Mutating a minibinder against a predicted SAM-dependent methyltransferase

The target is a predicted SAM-dependent methyltransferase from Bacillaceae.

Target sequence: MNKPIKDIKIVIGAGEYVNNPGWIHTQEEELNLLDENTWQNRFAKSSLSAILAEHVWEHLTYEEGLEGAKICWEYLKPSGYIRCAVPDGYFPDESYQEIVQVGGPGPIEYPASSHKIVHNYQTLTKMFETAGYEVKLLEYCDEQGDFRQNERNGQDGVIFRSKKYDPRNQGDELTFPSLIVDAVKSG

Starting binder sequence: MDMTEQEIKDFVREHADYFKRELKRNGYNRYIDVDDMTEEELVDWFLEERAKHPDYDFFLFLAMLFA

Predicted starting complex, target first:
């Protein structure tokens, strides 16, 4: 083992994903974003280098998402970050927006039906900034629907539902992007 | 537009590992034995499940399944 033993990185809401070797993959039952007791029973405050959340925050209201971001803040080290991916409310495709809308199309037993918010880069940034984070945009659509991305180190957390890794996005056109940000605890 | 049935089969076979991960991520392994499915069983499952939602093209159907 060549890495410091105190470099703790976690994936929340992972389900059966194991997409980030060396990260601790957790389920909602073990580590609940809205129940600080589950966090304090597992981790020391200011102990986490990174938290990765792939398609978790869209299942929270804005206020719940803000509460979750504040809980994460207490457990992140200074300069630690949340890598957060959600559906993008500015992606200019009608079918995409129909799918990701609050309450989503489809049977209630399917995951899309539980969406509580459709974020865009402005609302997600505001939420994390209100909780104290500095936000870096990794993949997003702007107000005109133009897709933008910034370089990132894949070792800092792989998001499967992204331009690079989602098979749906490997053709000539982008068909299912995520809004992806790093929310950084700068202080 | 929508993919043909053959295009769907080819896409699912090409990306079988991705589809198995997404099925497990979204809890479908409670209902089907995802780890033991062959590629053809996986293809058949997606075609049968999609047939329950005839109003959706395939990528819309996937987004519904994989929130």
């Amino acid at each position: 083992m060549n890495k410091p033993i105190k470099d703790i990185k976690i994936v929340i809401g992972a389900g059966e994903y194991v997409n980030n070797p060396g990260w601790i993959h957790t389920q909602e039952e073990e580590l609940n974003l809205l129940d600080e007791n589950t966090w304090q029973n597992r981790f020391a405050k200011s102990s986490l280098s990174a938290i990765l959340a792939e398609h978790v925050w869209e299942h929270l209201t804005y206020e719940e998402g803000l509460e979750g971001a504040k809980i994460c803040w207490e457990y992140l080290k200074p300069s630690g970050y949340i890598r957060c991916a959600v559906p993008d409310g500015y992606f200019p495709d009608e079918s995409y927006q129909e799918i990701v809308q609050v309450g989503g199309p489809g049977p209630i037993e399917y995951p899309a039906s539980s969406h509580k918010i459709v974020h865009n880069y402005q609302t997600l940034t505001k939420m994390f900034e209100t909780a104290g984070y500095e936000v870096k945009l990794l993949e997003y659509c702007d107000e005109q629907g133009d897709f933008r991305q910034n370089e990132r180190n894949g070792q800092d957390g792989v998001i499967f539902r992204s331009k690079k890794y989602d098979p749906r996005n490997q053709g000539d056109e982008l068909t299912f992007p995520s809004l992806i940000v790093d929310a950084v605890k700068s202080g | 537009m929508d993919m043909t049935e053959q295009e769907i089969k080819d896409f699912v076979r090409e990306h079988a590992d991705y589809f198995k991960r997404e099925l497990k991520r979204n809890g479908y392994n409670r209902y089907i034995d995802v780890d033991d499915m062959t590629e053809e069983e996986l293809v058949d499952w997606f075609l049968e499940e999609r047939a329950k939602h005839p109003d959706y093209d395939f990528f819309l159907f996937l987004a519904m399944l994989f929130a």

Every structure and outcome here is a computational prediction, with no experimental confirmation.

Design 1. Will R21K with E49F let the binder engage the target more strongly?

Result: No, less strongly, as modelled, so the starting design remains the current lead. There, binder Arg21 rests against target Tyr17 and Phe160, and binder Glu49 hydrogen-bonds to target Tyr110. The mutant cannot be placed reliably on the target, leaving its contacts and the share of each mutation unknown.

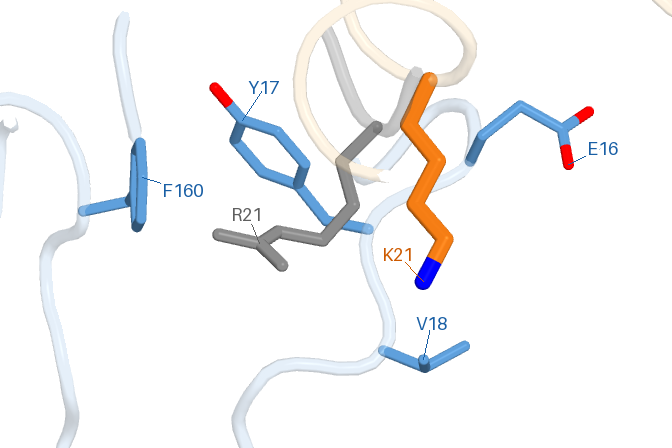
R21K near target Glu16, Tyr17 and Phe160, with the old side chain gray, the new one orange and target residues blue. In every panel, a dashed line is a polar contact in that particular model; the description keeps to bonds found in a majority of the models.

Design 2. Could N26R cost the binder some of its grip on the target?

Result: No, the predicted grip stays about as before, and the mutation is not kept. Like asparagine, arginine at this first-helix position touches target Pro111. It adds a salt bridge to target Glu58 and a hydrogen bond to the backbone of target His55, but repulsion from nearby target Arg161 may cancel those gains.

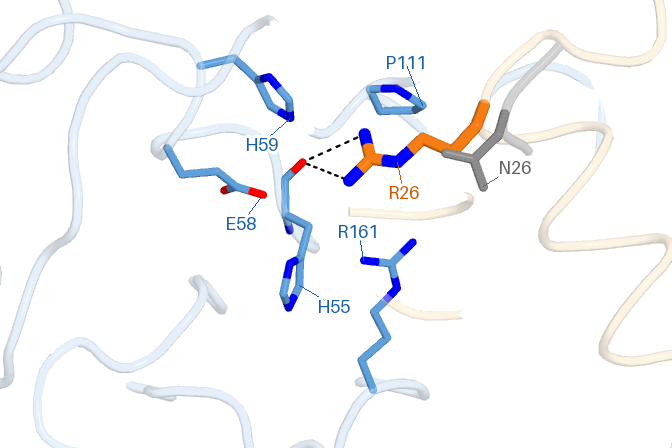
N26R with target His55, Glu58, Pro111 and Arg161.

Design 3. In terms of binding, is the Y18F variant an improvement on the current lead or a regression?

Result: A predicted improvement, and it becomes the current lead. Binder residue 18, in the first helix, gives up its hydrogen bond to target Asp166 while its ring stays against Asp166 and Pro167. Binder Phe11 also gains contact with target Arg168. Perhaps the hydroxyl's bond does not repay the cost of removing it from water.

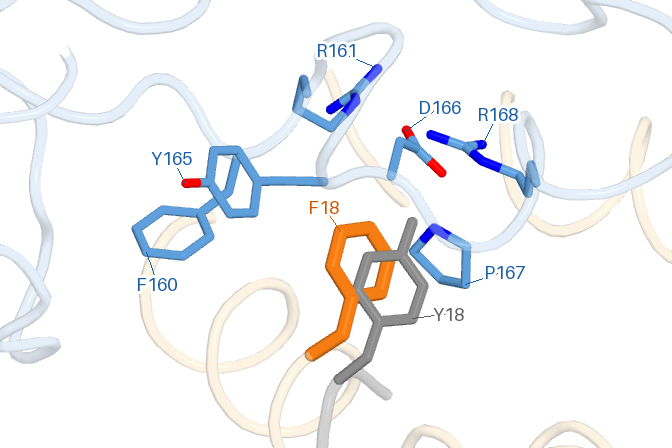
Y18F with target Phe160, Asp166, Pro167 and Arg168.

Design 4. Does R21G weaken or strengthen binding to the target?

Result: It strengthens predicted binding and joins the current lead. Binder Arg21 lies against target Tyr17 and Phe160, whereas glycine only grazes Tyr17. However, binder Lys24 gains a backbone-to-backbone hydrogen bond with target Glu16, and binder Arg25 regains contact with Tyr17. Removing bulk may let the first helix settle against this target loop.

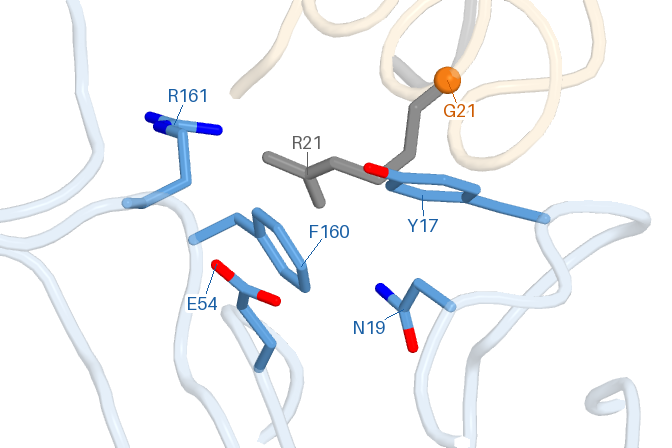
R21G with target Tyr17, Asn19 and Phe160.

Design 5. Does K24H make this a better binder?

Result: No, it is predicted to be a worse one, and Lys24 stays. Histidine still touches target Tyr17 but loses both the packing and the backbone hydrogen bond with target Glu16. Binder Arg25 also leaves target Ala14 and Tyr17, suggesting that the ring fits this loop less well than lysine's flexible chain.

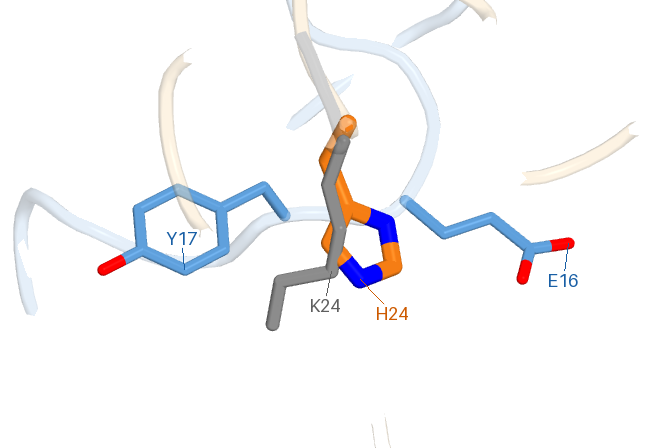
K24H with target Glu16 and Tyr17.

Design 6. Will L62F let the binder engage the target more strongly?

Result: No, about as strongly in the prediction, so the current lead stands. Binder Leu62, in the third helix, touches target Arg168, while phenylalanine finds no consistent partner. The leucine's contact therefore seems to contribute little.

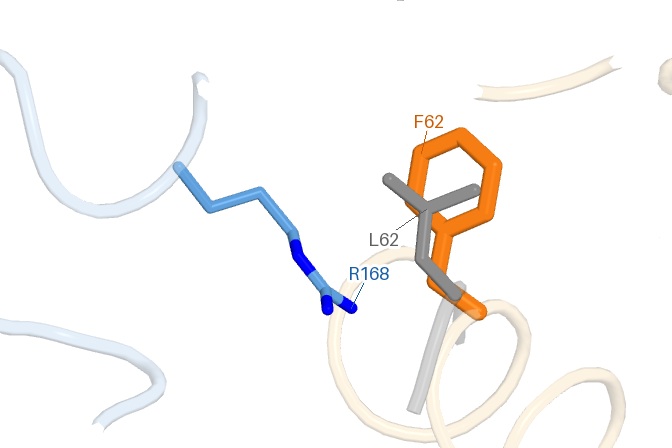
L62F with target Arg168.

Design 7. Could F59E with L65V loosen the binder's grip?

Result: No, the modelled grip is about the same, and neither mutation is kept. Binder residue 59 trades contacts with target Arg168 and Thr175 for one with target Phe176. Binder Val65 meets target Tyr110, as leucine does. Both third-helix positions appear tolerant, although opposing effects could be cancelling.

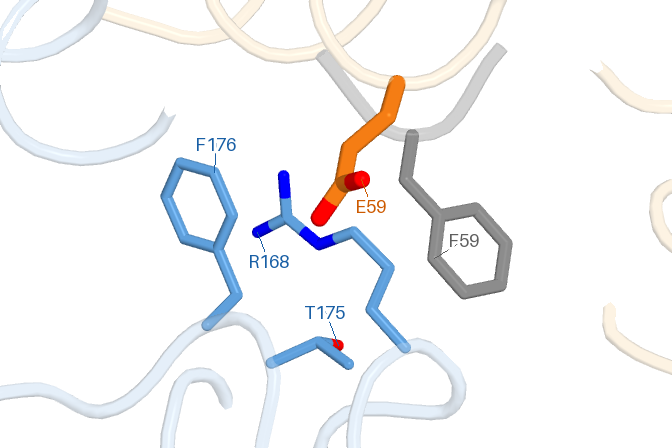
F59E with target Arg168, Thr175 and Phe176.

Design 8. For binding, is F18W with K24L an improvement or a regression?

Result: A computed improvement, and both mutations enter the current lead. Binder Trp18 stays against target Asp166 and Pro167, and its ring, which offers an NH, now hydrogen-bonds to the backbone of target Phe160. Binder Leu24 preserves lysine's contacts with target Glu16 and Tyr17, including the backbone bond. The new hydrogen bond is a plausible contributor, but neither mutation is tested alone.

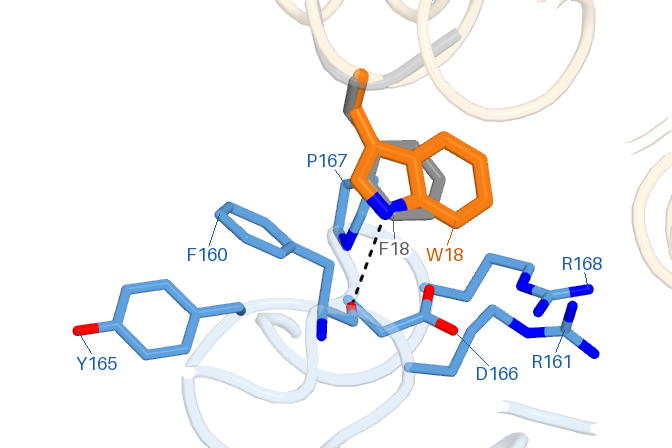
F18W with target Phe160, Asp166 and Pro167.

Design 9. Does R25L with L62D weaken or strengthen binding?

Result: It greatly weakens predicted binding, and the pair is dropped. Binder Leu25 still touches target Ala14 and Tyr17 but lacks arginine's hydrogen bond to the backbone of target Glu54. Binder Trp18 loses its bond to target Phe160 too. Binder Asp62 forms a salt bridge with target Arg168, which leucine only brushes, yet this apparently cannot offset the disturbance in the first helix.

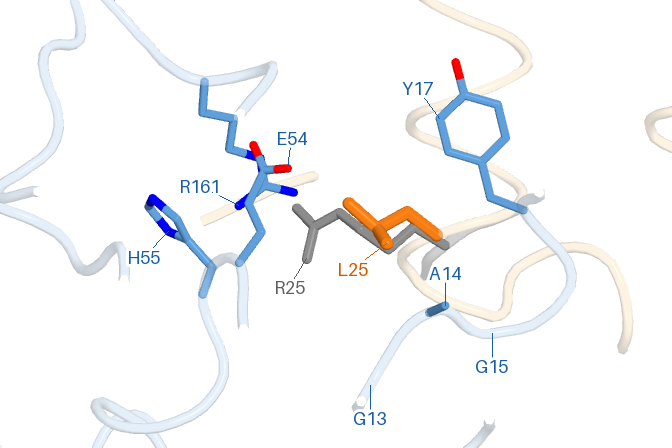
R25L with target Ala14, Tyr17 and Glu54.

Design 10. Do H15E and L24A make this a better binder?

Result: No, a far worse one by prediction, so the current lead is unchanged. Binder residue 15 touches target Pro167 either way. Binder Ala24 retains target Tyr17 but loses the packing and backbone bond with target Glu16. Alanine may be too short to hold this loop, though the new charge at position 15 could also matter.

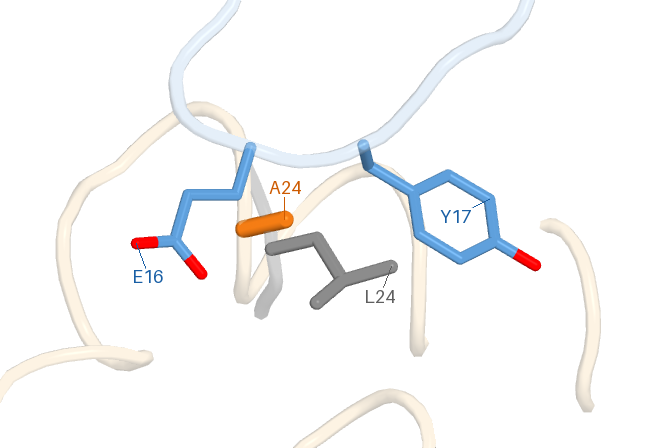
L24A with target Glu16 and Tyr17.

Design 11. Will G21I with L60P let the binder engage the target more strongly?

Result: No, it is expected to engage less strongly, and neither is kept. Binder Ile21 makes fuller contact with target Tyr17 than glycine does, but binder Leu24 loses its backbone bond to target Glu16. Binder Pro60 keeps target Ile99 and loses target Ser95. Crowding at 21, proline's strain on the third helix, or both could be responsible.

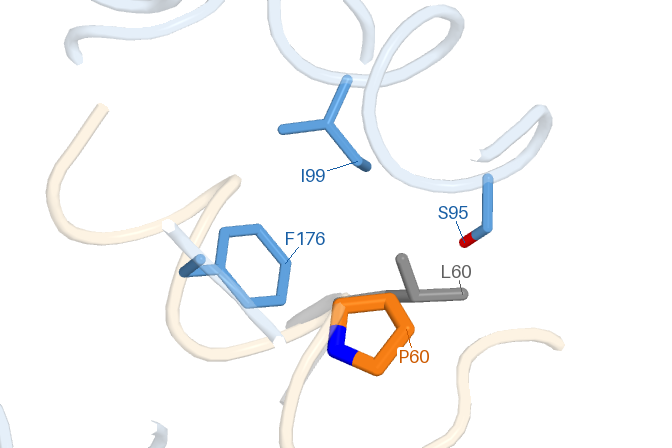
L60P with target Ser95, Ile99 and Phe176.

Design 12. Could H15N with N26D cost the binder some of its grip?

Result: No, the predicted grip tightens, and this becomes the current lead. Binder Asn15 keeps histidine's contact with target Pro167. Binder Asp26 exchanges contact with target Pro111 for a salt bridge to target Arg161. A negative charge plausibly suits a spot close to both that arginine and binder Arg25, although the two mutations' effects cannot be separated.

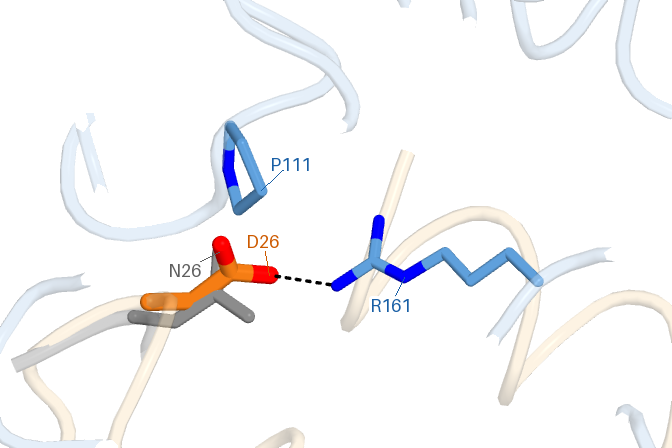
N26D with target Pro111 and Arg161.

Design 13. Compared with the current lead, is G21W with M64V an improvement or a regression in binding?

Result: A large predicted regression, and both are discarded. Binder Trp21 reaches target Tyr17, Asn19 and Phe160, filling space that glycine leaves open. In the third helix, binder Val64 keeps target Tyr110 and gains Ile99, but loses methionine's reach to target Pro105 and Gly106. Added bulk at one site and lost length at the other may each spoil the fit.

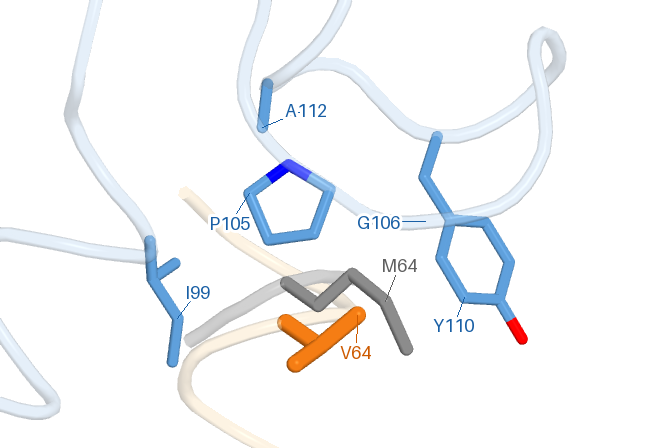
M64V with target Ile99, Pro105, Gly106 and Tyr110.

Design 14. Does L24P weaken or strengthen binding to the target?

Result: It weakens modelled binding, so Leu24 stays. Proline touches target Gly15 in place of Glu16 and Tyr17, and the backbone bond to Glu16 disappears. With no backbone NH and a rigid ring, proline probably distorts this end of the first helix.

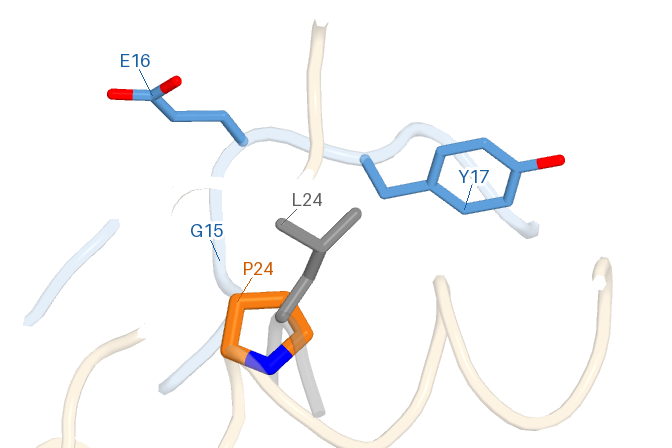
L24P with target Gly15, Glu16 and Tyr17.

Design 15. Do Y31H and F66W make this a better binder?

Result: No, the prediction is a worse one, and neither is carried forward. Binder Tyr31, in a loop, leans on target Glu109, while histidine makes no lasting contact. Binder Trp66 keeps its backbone hydrogen bond to target Arg161 and adds packing there, but binder Ala67 loses target Ala112. The losses may outweigh the larger ring's extra contact.

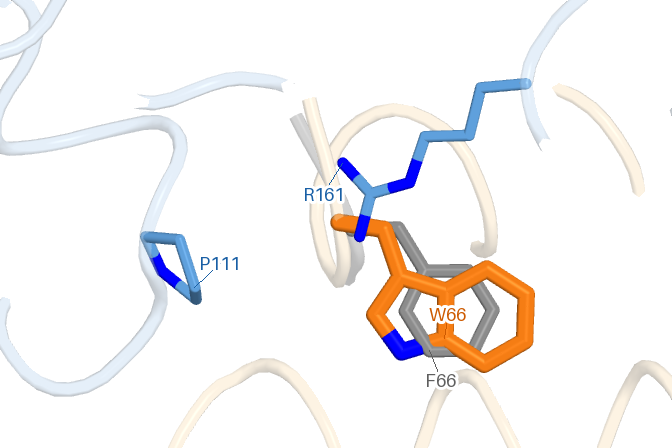
F66W with target Pro111 and Arg161.

Design 16. Will L60I let the binder engage the target more strongly?

Result: No, about as strongly, as computed, and the current lead stays. Isoleucine keeps leucine's contact with target Ser95 and adds target Ile99, while binder Tyr56 loses Ile99. One hydrophobic contact seems simply to replace another.

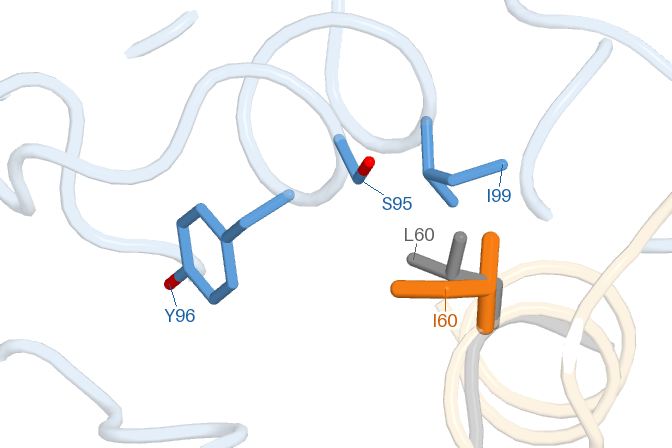
L60I with target Ser95, Tyr96 and Ile99.

Design 17. Could E49H with F66N cost the binder some of its grip?

Result: Yes, the predicted grip loosens sharply, and the pair is dropped. Binder Glu49, in the second helix, hydrogen-bonds to target Tyr110, whereas histidine has no stable partner. Binder Tyr28 also loses Tyr110. Binder Asn66 retains the backbone bond to target Arg161 and rests against that residue. A poorer hold on Tyr110 is a plausible cause, though losing the hydrophobic ring at 66 may contribute.

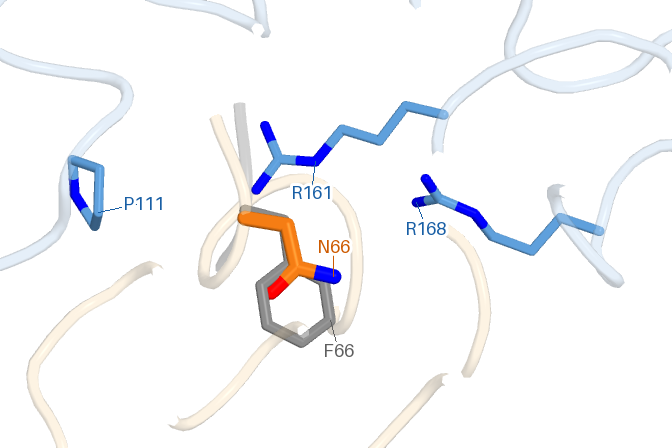
F66N with target Pro111, Arg161 and Arg168.

The best overall is design 12, which carries H15N, Y18W, R21G, K24L and N26D relative to the start and is predicted to bind far better, with a confidently modelled interface.

Final binder sequence: MDMTEQEIKDFVRENADWFKGELLRDGYNRYIDVDDMTEEELVDWFLEERAKHPDYDFFLFLAMLFA

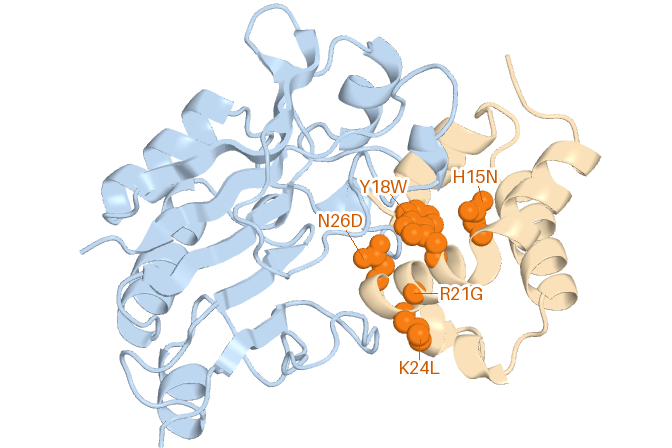
The whole final complex, with the target pale blue, the binder pale orange and side chains that differ from the start as orange spheres.

The predictions favor a first helix fitted closely to the target loops around Tyr17 and Arg161. Binder position 18 suits an aromatic ring against target Asp166 and Pro167, with phenylalanine preferred to tyrosine and tryptophan present in the best design. Glycine is favored at binder position 21, and leucine or lysine at 24, where both support the backbone bond to target Glu16. Binder Glu22 and Asp26 supply negative charges for target Arg161, while binder Arg25 pairs with target Glu54.

Elsewhere, the favored designs hold target Tyr110 with hydrogen bonds from binder Glu49 and His53 and hydrophobic contacts from binder Met64 and Leu65. Binder positions 59, 60, 62 and 65 accept some substitutions without predicted gain.

The predictions argue against histidine or proline at binder position 24. Less certainly, because the mutations come in pairs, they also disfavor bulk at 21, alanine at 24, proline at 60, and replacing Arg25, Glu49, Met64 or Phe66. An added contact or salt bridge is no guarantee of better predicted binding, especially when neighboring residues lose their own.